# Nanobody substitutions against an ArnR1-like winged helix-turn-helix domain

Target, from an archaeal ArnR1-like winged helix-turn-helix domain-containing protein: MARRTRLEVLSSILEICSGEGASKTRIVYQINLNFKNAGAYLKWLTDKGYLVKEGKMHKITPAGKEMLLDLKEICSILNIEEH

Starting binder, a 121-residue nanobody (VHH): QVQLVESGGGLVQPGGSLRLSCAASGFTDNRYQDTWVRQAPGKGPEWIATILHSGIIIYADSTKGRFTISRDNAKNTLYLQMTSLKPEDTALYYCARSERVLRARLAYDYRGPGTQVTVSS

Co-folded model of the target and the binder:
Amino acid sequence: MARRTRLEVLSSILEICSGEGASKTRIVYQINLNFKNAGAYLKWLTDKGYLVKEGKMHKITPAGKEMLLDLKEICSILNIEEH
Amino acid sequence: QVQLVESGGGLVQPGGSLRLSCAASGFTDNRYQDTWVRQAPGKGPEWIATILHSGIIIYADSTKGRFTISRDNAKNTLYLQMTSLKPEDTALYYCARSERVLRARLAYDYRGPGTQVTVSS
């Protein structure tokens, strides 16, 4: 299985958006997503309140920071089990 | 001592349904994330679905619409309802739990031994 999990993609997006935030274009290139998939992830994260969109920038919210911690814990467990 | 034990696997015909259970015991924290993973012979592990502490559910694309994850906190049991089963769903299915408080100490021990699901005519 070479495909990244949706969990890993969500974690990466939230992490990129943690500082000053990130545009959709930067997220697409940094995570190697297509624009359609990136749009769907960003809409879901924004609708759930994990990101806020300010202009073209997506910035992590406090709820998003909590979700990022949860996702990192899950991904750590999954990596251990792949050994 | 924490433990996760899966059950409900078996042999089923294509198009059939199964409900898997994962009984959790010994966990002391209510802040946890629960995940179903499967592994077919000769393949790496495949993530299926996760319920976060918040109750938010995230599904893998391969099984979305056919599999439903749920959790009964009163019974301390995680479920995976599988429908429209296909031969490619044949795998060992196991659950994993992440607890934020215990993560640093016991993260490696929070996986069950799995239950076999075989889809064949």

The site is mostly helical, with hydrophobic target residues (Leu7, Leu10, Trp44, Met67, Ile74, Leu78) alongside an acidic stretch (Glu66, Asp70, Glu73). The binder approaches the former mainly through CDR2 and framework Trp47, and the latter through CDR1 and CDR3. Numbering is sequential along each chain and follows no antibody scheme.

All structures and effects described here are computed predictions, unverified by measurement. Each mutant is compared with the parent sequence, meaning the best design up to that point.

1. The p.Tyr110Arg mutant, set against the parent sequence, is predicted to be an equivalent binder. Neither side chain at this CDR3 position holds a steady contact with the target, which probably explains the tolerance. Elsewhere, binder Val37 gains packing against target Leu78, while binder Arg100 loses its packing against target Glu73. Tyr110 stays.

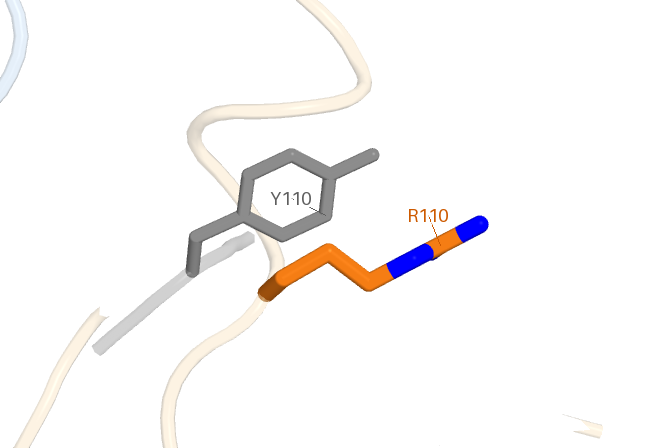
The p.Tyr110Arg substitution, with the old side chain gray and the new one orange; target residues, blue in the close-ups, are too distant to appear here. Throughout, dashed lines are the polar contacts of just the one model drawn; only those that persist from model to model count as bonds in the text.

2. p.Gln33Ser is likely neutral for binding, relative to the parent sequence. In CDR1, Gln33 rests against target Asp70 and Ile74, which the shorter serine only grazes. Binder Thr50 gains contact with target Ile74, perhaps compensating, although binder Arg100 stops packing against target Glu73. Gln33 stays.

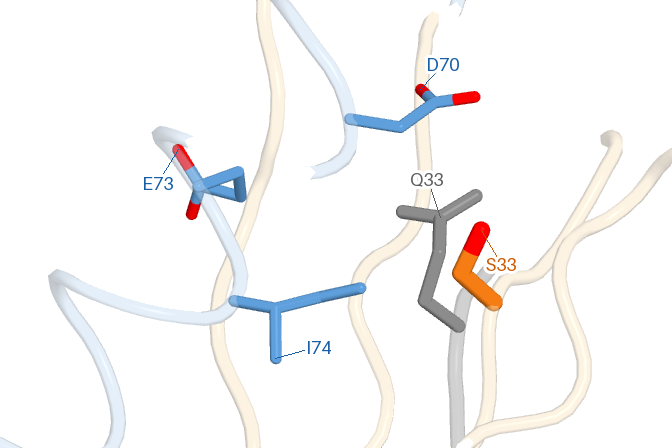
The p.Gln33Ser substitution beside target Asp70, Glu73 and Ile74.

3. For p.Leu52Ile, the predicted binding verdict is unfavorable. Leu52 in CDR2 lies against target Met67, whereas the mutant cannot be placed reliably on the target. Branching closer to the backbone may fit this spot poorly, even with size and hydrophobicity conserved. The substitution is dropped.

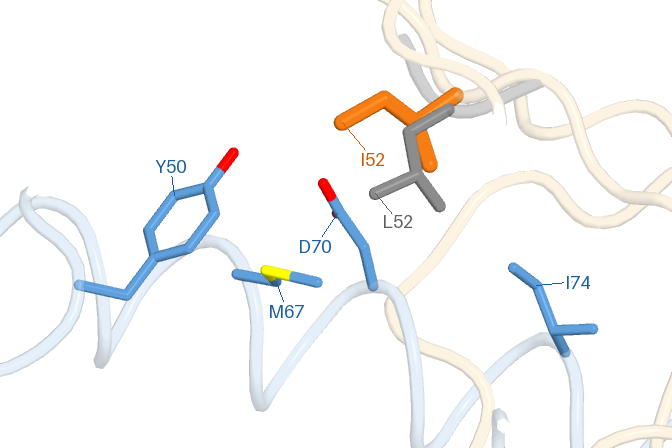
The p.Leu52Ile substitution overlaid on the parent pose, with target Tyr50, Met67, Asp70 and Ile74.

4. The p.Arg103Ser mutant is predicted to be a weaker binder than the parent sequence. Arg103 in CDR3 only brushes target Glu73, and the mutant's binding geometry is uncertain. So marginal a contact does not explain the loss. Arg103 stays.

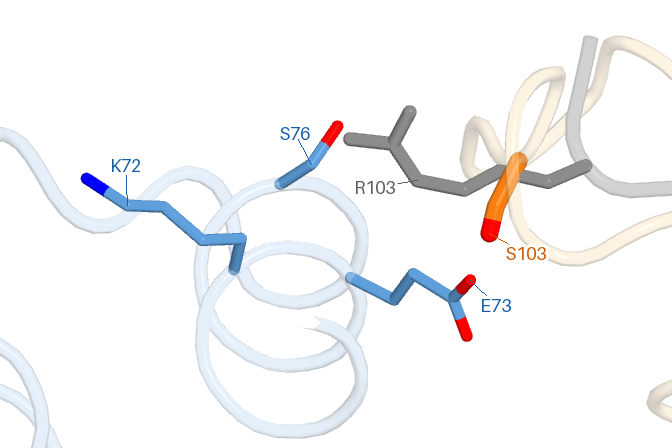
The p.Arg103Ser substitution near target Lys72, Glu73 and Ser76.

5. p.Tyr59Trp is expected to be highly detrimental to binding. Tyr59 in CDR2 makes a backbone hydrogen bond to target Arg6, and the mutant has no dependable bound arrangement. Tryptophan could offer the same backbone atoms, so its larger ring may instead disturb the local structure. Tyr59 stays.

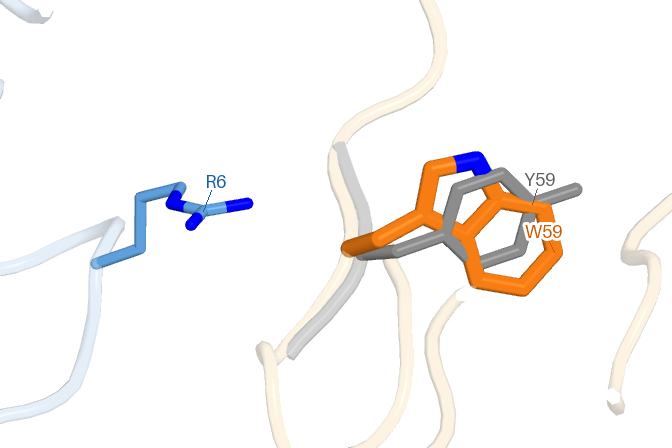
The p.Tyr59Trp substitution overlaid on the parent pose, with target Arg6.

6. For p.Ile56Tyr, the computed verdict is strongly unfavorable. Ile56 in CDR2 sits against target Trp44 and Lys48; with tyrosine, the binder's placement becomes unclear. That surface plausibly suits a compact hydrophobic side chain better than a long one with a polar tip. Ile56 stays.

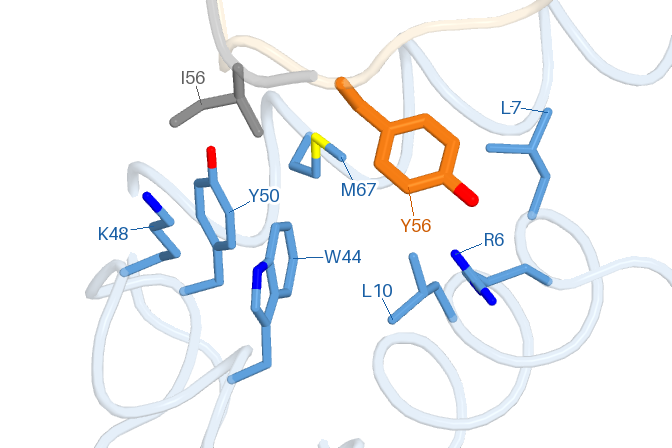
The p.Ile56Tyr substitution among target residues including Leu10, Trp44, Lys48 and Tyr50.

7. The p.Gln33Leu mutant is modelled as a weaker binder than the parent sequence. Glutamine contacts both target Asp70 and Ile74, but leucine's contacts cannot be assigned with confidence. A wholly nonpolar side chain may be a poor neighbor for the aspartate. The substitution is dropped.

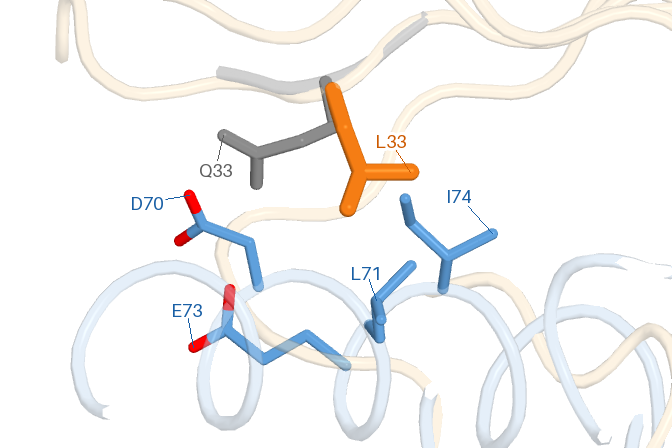
The p.Gln33Leu substitution overlaid on the parent pose, with target Asp70, Leu71, Glu73 and Ile74.

8. p.Arg103His is expected to be neutral for binding. Histidine gives up arginine's glancing contact with target Glu73, and binder Arg100 no longer packs against that glutamate. Arginine thus seems dispensable at 103, though the contacts do not show why histidine is tolerated and serine is not. The parent sequence is unchanged.

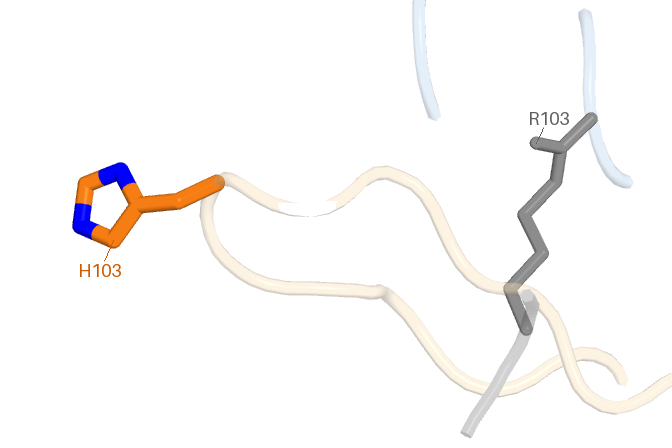
The p.Arg103His substitution, with the parent overlaid on the mutant pose and no target residue near enough to draw.

9. For p.Leu52Phe, the predicted binding verdict is strongly favorable. Where leucine packs against target Met67 alone, phenylalanine also reaches Asp70, Leu71 and Ile74. The flat ring appears to cover this largely hydrophobic helix face more fully. Binder Thr50 and Ser98 also gain packing against target Ile74 and Glu73, respectively. This mutant becomes the parent sequence.

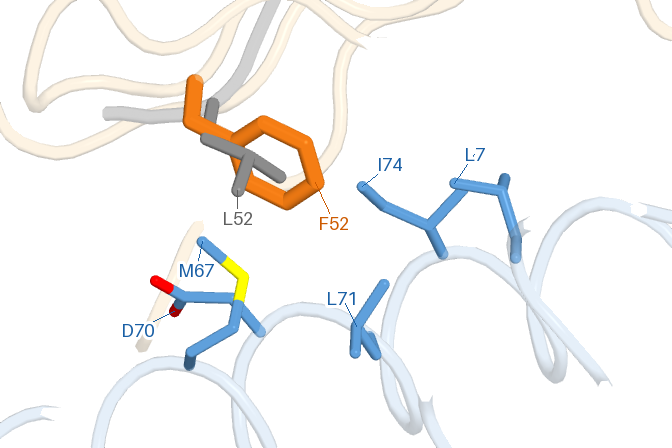
The p.Leu52Phe substitution with target Leu7, Met67, Asp70, Leu71 and Ile74.

10. The p.Gln33Gly mutant, set against the new parent sequence, is predicted to bind more weakly. Removing the side chain removes the packing against target Asp70 and Ile74, and glycine may also loosen CDR1. Serine, tolerated in the earlier background, keeps at least a light touch on both. Gln33 stays.

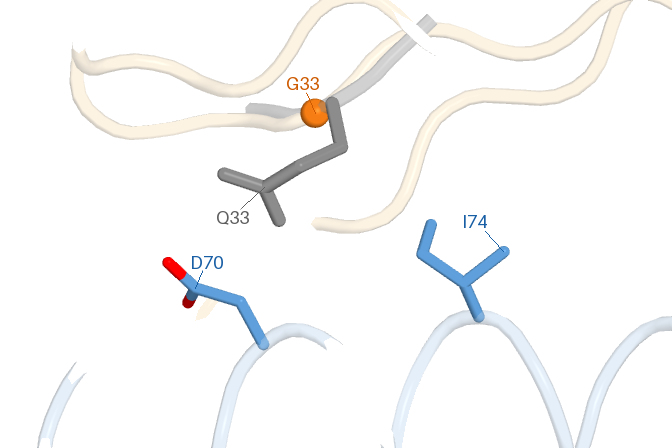
The p.Gln33Gly substitution beside target Asp70 and Ile74.

11. p.Ile56Arg is expected to be severely detrimental to binding. Isoleucine's fit against target Trp44 and Lys48 gives way to a poorly defined complex. Like tyrosine, arginine is long and polar at its tip, and it may additionally be repelled by the lysine. The substitution is dropped.

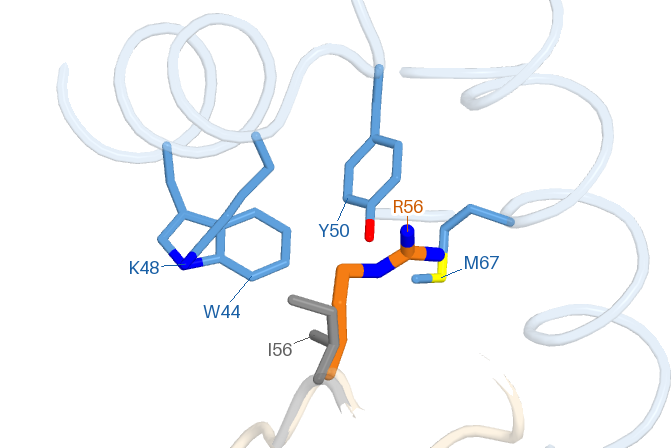
The p.Ile56Arg substitution overlaid on the parent pose, with target Trp44, Lys48, Tyr50 and Met67.

12. For p.Asp109Tyr, the computed verdict is favorable. Asp109 in CDR3 has no lasting target contact, whereas tyrosine lies against target Ile77 and Ile80 and hydrogen-bonds to Glu81. Covering the isoleucines and removing a negative charge near an acidic helix may both help, even though binder Phe52 loses contact with target Ile74. Tyr109 joins Phe52 in the parent sequence.

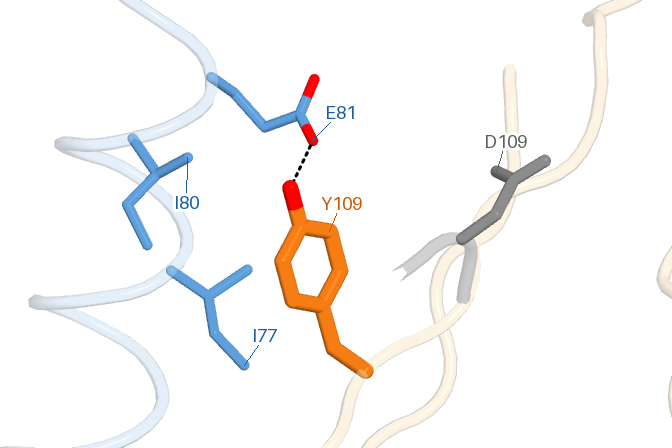
The p.Asp109Tyr substitution, with the parent overlaid on the mutant pose, beside target Ile77, Ile80 and Glu81.

13. The p.Gln33Tyr mutant is predicted to be a far weaker binder than the parent sequence. Tyrosine keeps the packing against target Asp70 and Ile74 and adds a hydrogen bond to Glu73. However, binder Pro45 loses target Glu81 and Glu82, and binder Phe52 trades target Leu71 for Ile74. The bulky ring may shift the binder, costing more than the new bond returns. Gln33 stays.

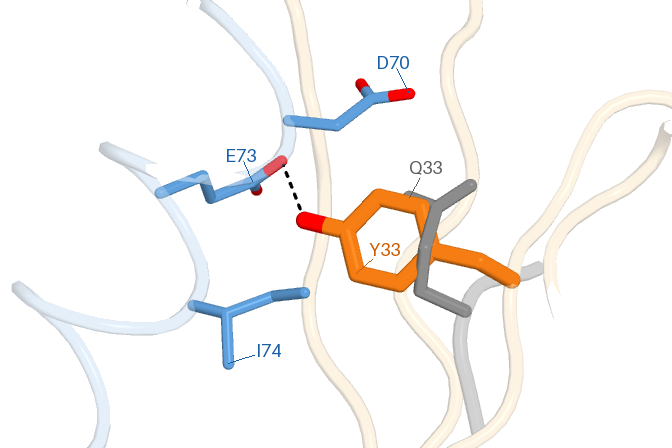
The p.Gln33Tyr substitution beside target Asp70, Glu73 and Ile74.

14. p.Phe52Trp is expected to be detrimental to binding. Tryptophan retains target Met67, Asp70 and Leu71, adds Ile74, and hydrogen-bonds to Asp70. Yet binder Gln33, Pro45 and Trp47 lose their packing against target Ile74, Glu82 and Thr5, respectively. The larger ring seems to fit at the expense of the wider interface. Phe52 stays.

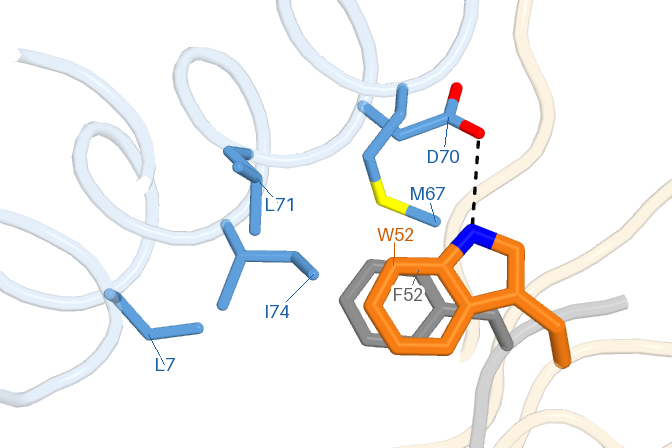
The p.Phe52Trp substitution with target Leu7, Met67, Asp70, Leu71 and Ile74.

15. For p.Tyr109Arg, the predicted binding verdict is unfavorable. Arginine still contacts target Ile77 and Ile80 but exchanges the hydrogen bond to Glu81 for a salt bridge with Glu73. Binder Phe52 regains target Ile74. A flexible, charged chain probably covers the isoleucines less well than a ring does. Tyr109 stays.

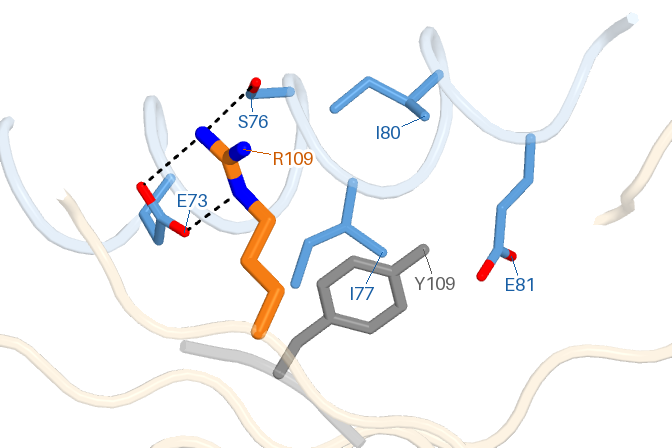
The p.Tyr109Arg substitution with target Glu73, Ser76, Ile77, Ile80 and Glu81.

16. The p.Ala107Ile mutant is predicted to be a stronger binder than the parent sequence. Both side chains at this CDR3 position rest against target Glu73, so the benefit may be partly indirect. Binder Gln33 gains a hydrogen bond to target Asp70 and packing against Glu73, while binder Phe52 trades target Leu71 for Ile74. The added bulk may seat the loops more snugly. Ile107 is carried forward.

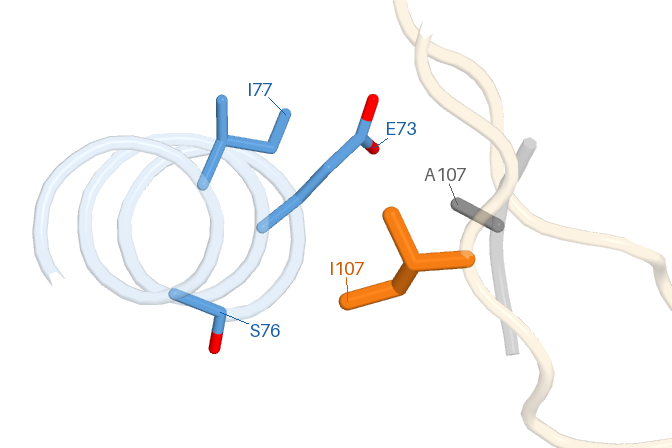
The p.Ala107Ile substitution beside target Glu73, Ser76 and Ile77.

The best design overall is p.Leu52Phe/p.Ala107Ile/p.Asp109Tyr, which has a confidently modelled interface and is predicted to bind far better than the starting nanobody.

Its sequence: QVQLVESGGGLVQPGGSLRLSCAASGFTDNRYQDTWVRQAPGKGPEWIATIFHSGIIIYADSTKGRFTISRDNAKNTLYLQMTSLKPEDTALYYCARSERVLRARLIYYYRGPGTQVTVSS

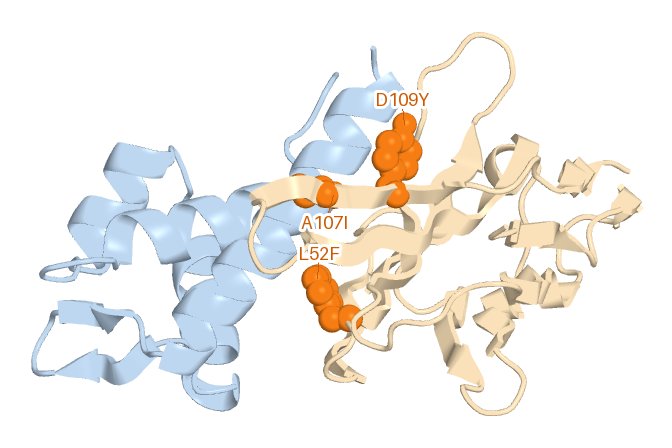
The whole final complex, with the target pale blue, the binder pale orange and the substituted side chains Phe52, Ile107 and Tyr109 as orange spheres.

Against this target, the predictions favor well-sized hydrophobic side chains along the helical stretch from Met67 to Ile80. In the binder, that means phenylalanine at 52 against target Met67, Asp70 and Ile74, tyrosine at 109 over target Ile77 and Ile80, and isoleucine at 107 beside target Glu73. Position 56 favors compact isoleucine against target Trp44 and Lys48, and position 33 a modest polar residue, glutamine or serine.

Around these, binder Trp47 and Ile58 cover target Arg6 and Leu7. Salt bridges join binder Arg100 to target Glu66, Asp70 and Glu73, binder Arg111 to target Glu81, and binder Asp61 to target Arg6. These binder positions are not varied, so their importance is inferred from contacts alone.

The predictions disfavor tyrosine, leucine or glycine at binder position 33, isoleucine or tryptophan at 52, tyrosine or arginine at 56, tryptophan at 59, serine at 103, and arginine in place of Tyr109. An extra hydrogen bond or salt bridge is not expected to help if it comes with poorer packing.